Scientist: The binder, a nanobody, covers a patch of strands and loops on a DUF1566 domain-containing protein from Burkholderiales. Numbering runs sequentially along each chain, with no antibody scheme.

The target is: MSHADQAATAAPAASPSLKTIPATIGAPFEGGIYAGIARGQNGQPDEHLILLPGDEKLNWDAAVAFAAAAGGRLPTRREQSLLFANLKEEFKEAWYWSGEQHEVDTDYAWYQYFYDGSQDTLRKSVAGRARAVRSIAI

The starting nanobody is: EVQLVESGGGLVQAGGSLGLSCSASGLVSSLLFIGWYRQAPGKQREFVARILYDGRTLYADTVKGRFTISRDNAKNTVYLQMNSLKPEDTAVYYCSSLSLDQTTYWGQGTLVTVSS

In silico complex, binder last:
């Protein structure tokens, strides 16, 4: 009796740890709260988005540093829209810094108002709220 | 310590126009924006338009091209000009503002009814 050839598949080199993705948005995941899949841009892959603990009122530069110290970053505008749709209850009804600077005037950065999900820019020297995110490759 | 007072609501025929005003008093210089929200019976309050302290404007998609927000800084008054009104624009319209310290202020609301 002969067996069909067994194809050996090499494990991906240095791949990230295998993780069990929560079935539910809002579930605990990787030290935070699972926010769902953030769509990749410019040919980048989609990623799992995780909302990290901590909520501080800081100017933009300090908010960037806070998010980095938390092991993450400030969310992009698209990620803030996802957070509004999926995890609005985890935010105060206040405005929160994004990680994106104004395209022309770098004294300004983007924020989202979590009462209604609208986005606009404000001078980076103004204190706003900040929460960090982290992404994990799919 | 900011008070917002709306005026200008009323009954208007579909296709018509109506102007709303929001008079702001108190520590107005601390406001990030002044704007408008609306709430139809049985629905959640929704964003309509706002004007930021530096004059930039933002509109909900459902009102773009029909509504215009403007400001008279000397009077501390924000206006909402509503054109091409539809029955689905029927709502209580609230003036609202957000201060830089994250305090939200609301007016009492003014009813706009658009009859078909």
């Amino acid at each position: 009796m002969s067996h069909a050839d067994q194809a050996a598949t090499a494990a991906p080199a240095a791949s990230p740890s295998l993780k069990t993705i929560p079935a539910t948005i809002g579930a605990p995941f990787e030290g935070g709260i699972y926010a769902g899949i953030a769509r990749g841009q410019n040919g980048q892959p989609d990623e799992h988005l995780i909302l990290l603990p901590g909520d501080e009122k800081l100017n933009w530069d300090a908010a960037v540093a806070f998010a980095a110290a938390a092991g993450g970053r400030l969310p992009t505008r698209r990620e803030q829209s996802l957070l509004f749709a999926n995890l609005k209850e985890e935010f105060k009804e206040a405005w929160y810094w994004s990680g994106e600077q104004h395209e022309v005037d770098t004294d300004y950065a983007w924020y989202q108002y979590f009462y209604d999900g609208s986005q606009d820019t404000l001078r980076k020297s103004v204190a706003g709220r900040a929460r960090a995110v982290r992404s994990i490759a799919i | 310590e900011v008070q917002l007072v709306e005026s200008g609501g009323g009954l208007v025929q579909a296709g018509g126009s109506l102007g709303l005003s929001c008079s702001a008093s108190g520590l107005v210089s601390s406001l990030l924006f002044i704007g408008w929200y609306r709430q139809a019976p049985g629905k959640q309050r929704e964003f309509v338009a706002r004007i930021l302290y530096d004059g930039r404007t933002l509109y909900a998609d459902t009102v773009k091209g029909r509504f215009t927000i403007s400001r008279d800084n000397a009077k501390n008054t924000v206006y909402l000009q509503m054109n091409s009104l539809k029955p689905e624009d029927t709502a209580v319209y609230y003036c609202s503002s957000l201060s830089l310290d994250q305090t939200t202020y609301w007016g009492q609301g003014t009813l706009v009814t658009v009859s078909s």

What is that surface like?

Colleague: The target's Trp95, Tyr113, Tyr115 and Leu122 offer aromatic and nonpolar surface, while its Asp116 and Asp120 pair with the binder's Arg50 and Arg56. All structures and binding effects here come from computation, not measurement. Each variant is built on the best design so far, the incumbent, and compared with it.

Scientist: The binder's Leu58, in CDR2, only grazes the target's Ser118 and Gln119. Is binding predicted to be better with lysine in place of Leu58?

Colleague: Yes, better, so this becomes the incumbent. Lys58 hydrogen-bonds to the Gln119 backbone and forms a salt bridge with the target's Asp120. A long, charged side chain probably suits this polar edge better than leucine.

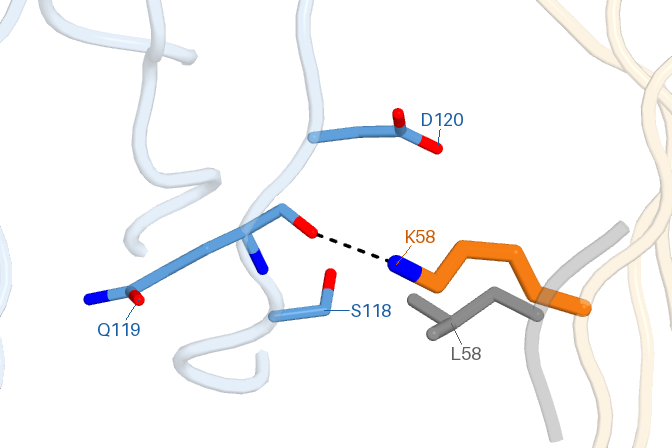
Lysine in place of Leu58 near Ser118, Gln119 and Asp120, with the old side chain gray, the new one orange and target residues blue. Dashes in these pictures mark polar contacts in a single prediction; the description keeps to bonds found in a majority of the models.

Scientist: Take tyrosine in place of Lys58, which holds the target's Gln119 and Asp120. Is that likely to gain or lose affinity?

Colleague: Likely to lose it, so lysine stays. Tyrosine rests against Asp120 and hydrogen-bonds to it, but that apparently does not repay the lost charge and backbone bond.

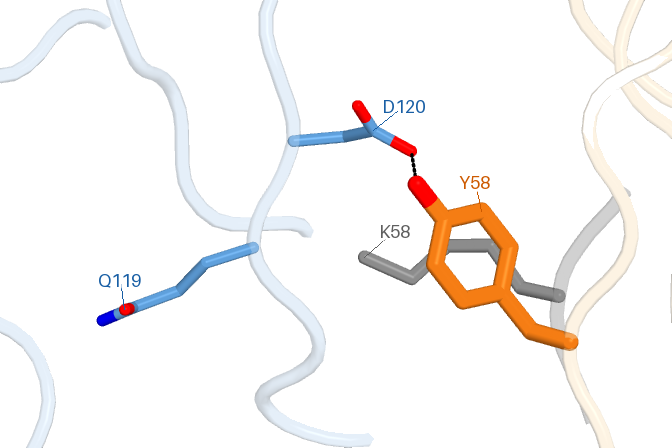
Tyrosine in place of Lys58, with the target's Gln119 and Asp120.

Scientist: The binder's Gln102, in CDR3, lies against the target's Ala94 and Trp95, hydrogen-bonding to both backbone and side chain of Trp95. Would tryptophan in place of Gln102 hurt the predicted grip?

Colleague: Yes, badly, and glutamine stays. The variant has no reliable docked position. Glutamine's amide both donates and accepts hydrogen bonds, and a bulky indole probably cannot reproduce that fit.

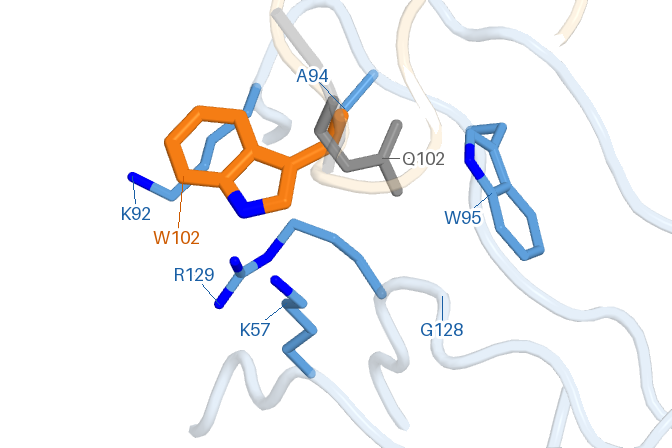
Tryptophan in place of Gln102, with target residues including Ala94 and Trp95.

Scientist: The binder's Leu98, also in CDR3, sits against the target's Trp95 and Tyr113. A basic question, but what does glutamate in place of Leu98 do to predicted affinity?

Colleague: It reduces it sharply, and leucine is kept. No trustworthy arrangement of the complex emerges. Burying a negative charge against aromatic rings is the likely cost.

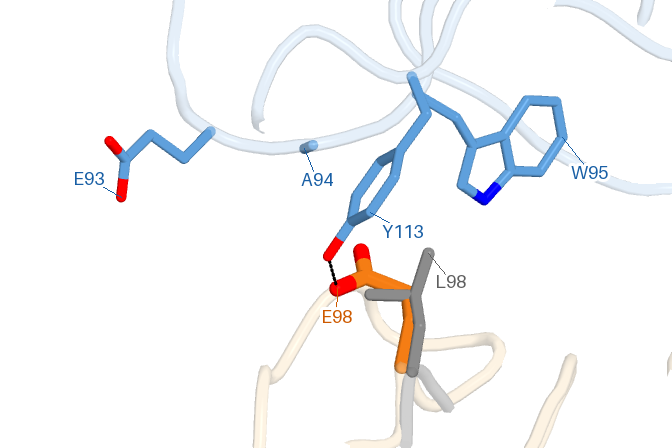
Glutamate in place of Leu98, with target residues including Trp95 and Tyr113.

Scientist: Now CDR2 takes serine in place of Arg50, serine in place of Tyr53 and isoleucine in place of Lys58. Arg50 bonds to the target's Asp116 and Ser118, Tyr53 touches Leu122, and Lys58 holds Gln119 and Asp120. True or false: the binder is no longer expected to bind as well as the incumbent.

Colleague: True, by a wide margin, so none is kept. The binder's placement becomes uncertain. Removing two positive charges facing aspartates is a plausible cause, but no single mutation can be blamed.

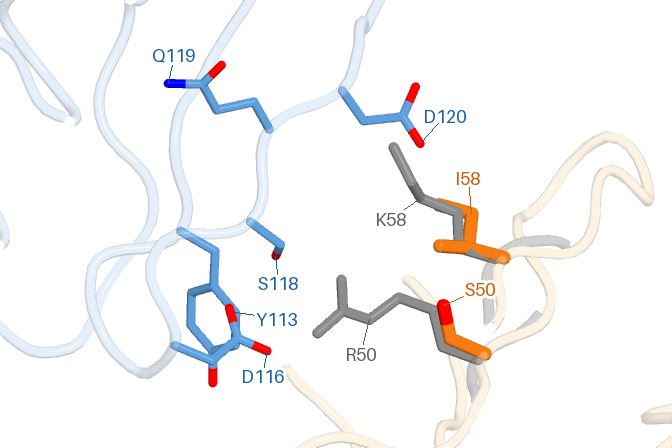
Serine in place of Arg50 and isoleucine in place of Lys58, laid onto the earlier design's pose near the target's Asp116, Ser118, Gln119 and Asp120.

Scientist: Consider tyrosine in place of Leu52 and aspartate in place of Tyr53, both in CDR2, with phenylalanine in place of Leu100 in CDR3. Leu52 brushes the target's Tyr111 and Asp120, Tyr53 touches Leu122, and Leu100 skims Lys57, Trp95, Val126 and Ala127. Is this a tighter or looser binder in the predictions?

Colleague: Tighter, and all three carry forward. Tyr52 hydrogen-bonds to Tyr111 and Asp120 and contacts Leu122, while Phe100 settles against Val126. Asp53 and the binder's existing Asp54 both form salt bridges with the target's Arg123, though Lys58 loses its own with Asp120. The new charge pairing and fuller packing may both help, but the credit cannot be divided.

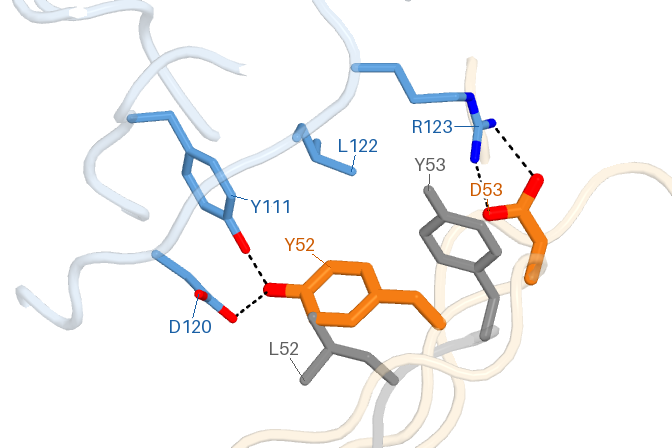
Tyrosine in place of Leu52 and aspartate in place of Tyr53, with the target's Tyr111, Asp120, Leu122 and Arg123.

Scientist: The binder's Phe33, in CDR1, leans on the target's Tyr113. Does the model favor tryptophan in place of Phe33?

Colleague: Yes, predicted binding is better, making this the incumbent. Trp33 still meets Tyr113, while the binder's Tyr52 stops packing against Tyr111 and its Leu98 leaves Trp95. A broader ring may cover the aromatic patch better, though the contacts alone do not explain the gain.

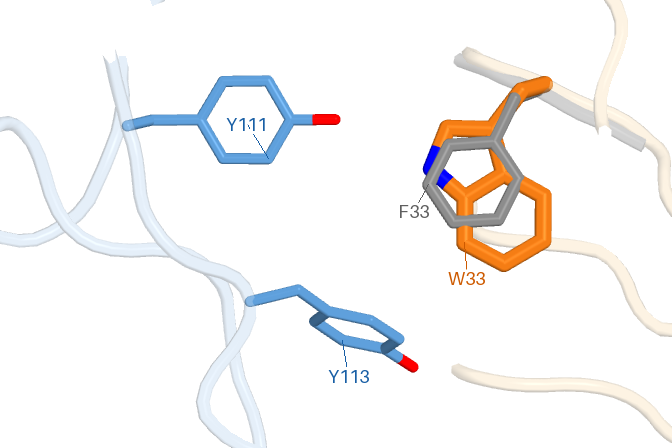
Tryptophan in place of Phe33, with the target's Tyr111 and Tyr113.

Scientist: The binder's Trp33 and Leu98 touch the target's Tyr113, and its Thr104, in CDR3, hydrogen-bonds to it. Assess the likely affinity with phenylalanine in place of Trp33, valine in place of Leu98 and leucine in place of Thr104.

Colleague: It is likely to fall, so the incumbent stands. Phe33 and Val98 still reach Tyr113, while Leu104 gives up the hydrogen bond and lies against the target's Tyr115. Undoing the favorable tryptophan probably contributes, but the other two mutations are not tested alone.

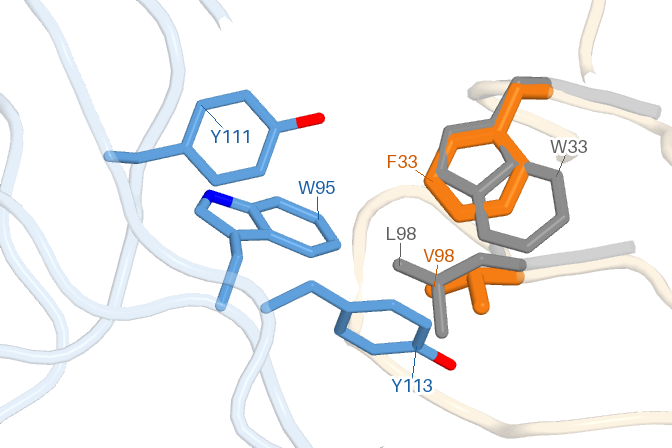
Valine in place of Leu98 and phenylalanine in place of Trp33, with the target's Trp95, Tyr111 and Tyr113.

Scientist: The binder's Tyr52 hydrogen-bonds to the target's Tyr111 and Asp120 and lies against Asp120 and Leu122. Would isoleucine in place of Tyr52 hurt the modelled grip?

Colleague: Yes, it would weaken it, and tyrosine stays. Isoleucine only skims Asp120, Thr121 and Leu122. It seems to surrender the hydrogen bonds without gaining a snug fit in exchange.

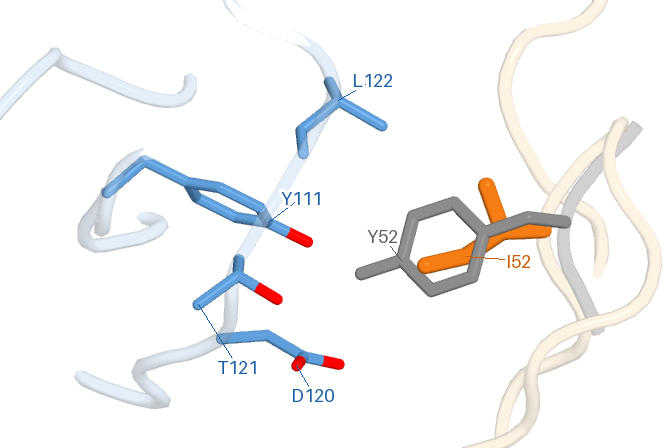
Isoleucine in place of Tyr52, with the target's Tyr111, Asp120, Thr121 and Leu122.

Scientist: The binder's Lys58 now bonds to the target's Gln119 backbone and rests on Asp120. What does arginine in place of Lys58 do to computed affinity?

Colleague: It leaves it about the same, so lysine remains. Arg58 and the binder's Arg56 both gain salt bridges with Asp120, and Leu98 regains Trp95. However, the Gln119 bond goes, as does Arg56's contact with the target's Tyr108. The gains and losses may cancel.

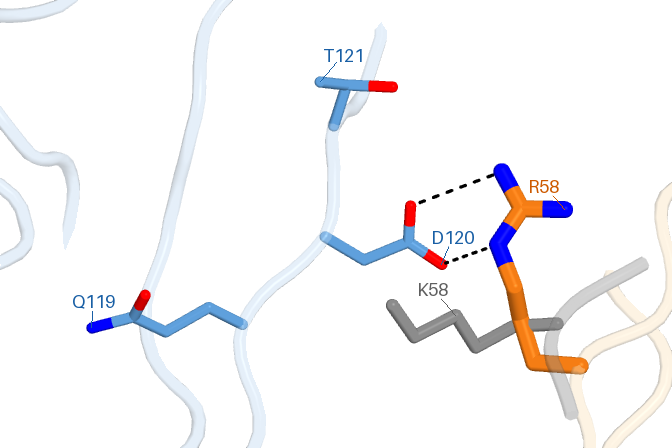
Arginine in place of Lys58, with the target's Gln119, Asp120 and Thr121.

Scientist: The binder's Phe100 covers the target's Val126. True or false: with alanine in place of Phe100, predicted binding falls below the incumbent's.

Colleague: True, far below, so phenylalanine stays. Alanine scarcely reaches the target's Ala127. The binder's Leu32 shifts from Leu122 to Val126, and its Leu98 from Tyr113 to Trp95. The large ring probably fills space at this loop and steadies its neighbors.

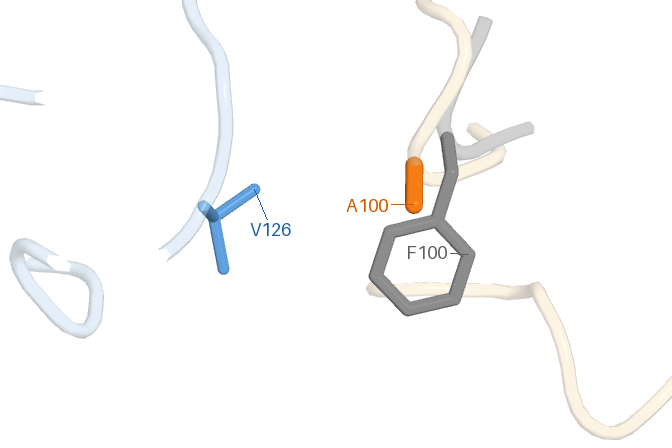
Alanine in place of Phe100, with the target's Val126.

Scientist: Return to the binder's Tyr52, bonded to the target's Tyr111 and Asp120 and touching Leu122. With tryptophan in place of Tyr52, is modelled binding tighter or looser?

Colleague: Looser, and it is dropped. Tryptophan lies against Asp120 but loses both hydrogen bonds and Leu122. The binder's Lys58 regains its salt bridge, while Arg56 leaves Tyr108. The larger ring may simply fit this space poorly.

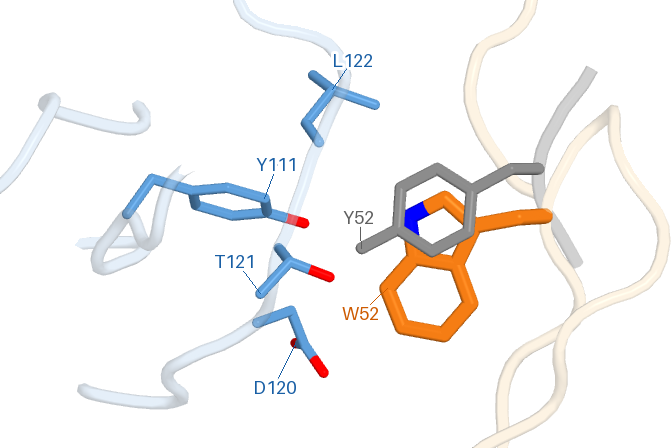
Tryptophan in place of Tyr52, with the target's Tyr111, Asp120, Thr121 and Leu122.

Scientist: From that same Tyr52, with its two hydrogen bonds and its Leu122 contact, is binding expected to be better with valine in place of Tyr52?

Colleague: Yes, better, and it becomes the incumbent. Val52 keeps only the target's Leu122. The binder's Trp33 now also reaches Trp95 and Tyr111, and its Phe47 meets Asp116, although Arg50 loses its salt bridge and Leu98 leaves Tyr113. So tyrosine's hydrogen bonds are dispensable. Valine may leave Trp33 room to settle where isoleucine and the rings do not.

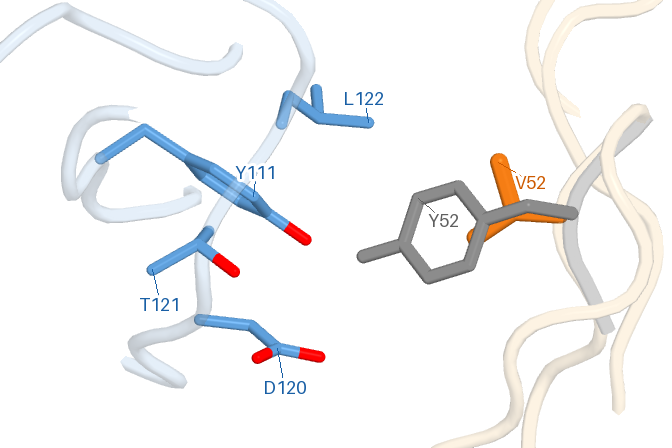
Valine in place of Tyr52, with the target's Tyr111, Asp120, Thr121 and Leu122.

Scientist: The binder's Asp101, in CDR3, makes only glancing contact with the target's Lys57. Is tyrosine in place of Asp101 likely to gain or lose affinity?

Colleague: Likely to lose a great deal, so aspartate stays. Tyrosine is just as marginal against Lys57. Elsewhere, Trp33 loses Trp95 and Tyr111 and Phe47 loses Asp116, despite new contacts from the binder's Leu98 and Thr104. Aspartate may shape the loop or attract Lys57 from a distance, but its direct contacts do not explain the drop.

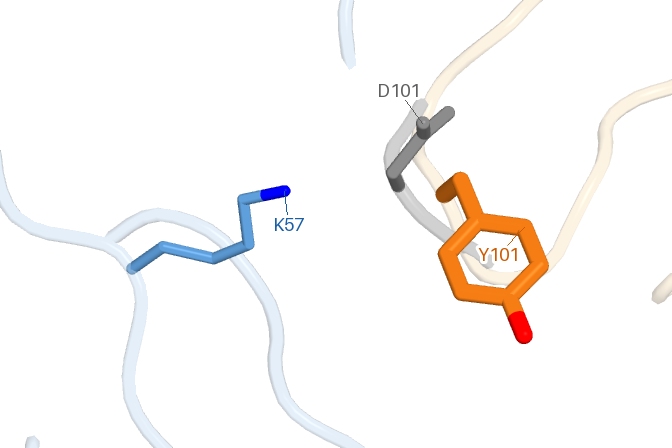
Tyrosine in place of Asp101, with the target's Lys57.

Scientist: The binder's Lys58 still holds the target's Gln119 backbone and rests on Asp120. With Val52 present, would arginine in place of Lys58 hurt the predicted grip?

Colleague: Yes, severely, and lysine stays. Arginine keeps both contacts, yet Trp33 loses Trp95 and Tyr111, and the binder's Arg50 loses a hydrogen bond to Tyr111. The same mutation is neutral alongside Tyr52, so its bulkier tip may disturb an arrangement particular to the valine design.

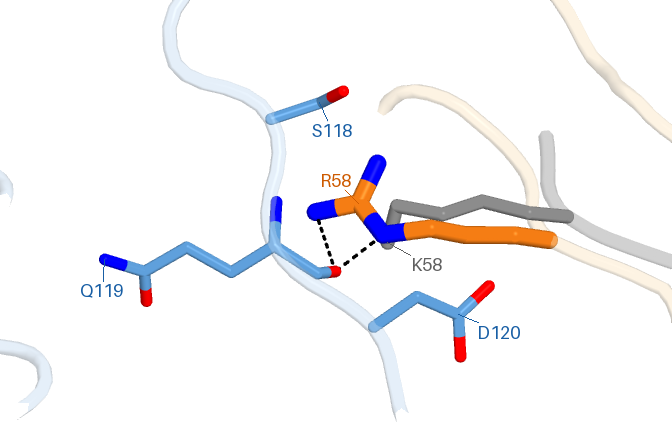
Arginine in place of Lys58, with the target's Ser118, Gln119 and Asp120.

Scientist: Which design is best overall?

Colleague: The one carrying Trp33, Val52, Asp53, Lys58 and Phe100. It is predicted to bind far better than the start, with a confidently modelled interface.

Its sequence is: EVQLVESGGGLVQAGGSLGLSCSASGLVSSLLWIGWYRQAPGKQREFVARIVDDGRTKYADTVKGRFTISRDNAKNTVYLQMNSLKPEDTAVYYCSSLSFDQTTYWGQGTLVTVSS

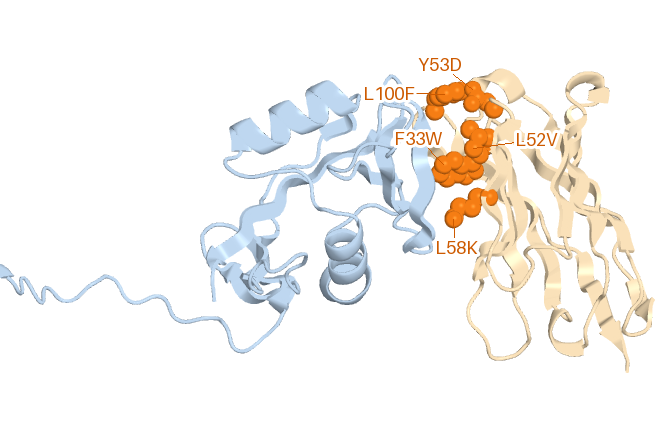
The whole final complex, with the target pale blue, the binder pale orange and side chains that differ from the start as orange spheres.

Scientist: What does this target want from a binder?

Colleague: The predictions favor covering its nonpolar surface, with the binder's Trp33 across Trp95, Tyr111 and Tyr113, Leu32 and a compact Val52 at Leu122, and Phe100 on Val126. The framework's Tyr37, Phe47 and Trp106, never varied, cover the target's Tyr115 and Asp116.

Around that, they favor matched polar groups: the binder's Gln102 at Trp95, Asp53 and Asp54 facing Arg123, Arg50 at Tyr111 and Ser118, Arg56 at Tyr108 and Thr121, and Lys58 at Gln119 and Asp120.

They disfavor glutamate at binder position 98, alanine at 100, tyrosine at 101, tryptophan at 102, and isoleucine or tryptophan at 52. They also argue against stripping CDR2 of Arg50, Tyr53 and Lys58 together, and against tyrosine at 58, or arginine there once Val52 is present.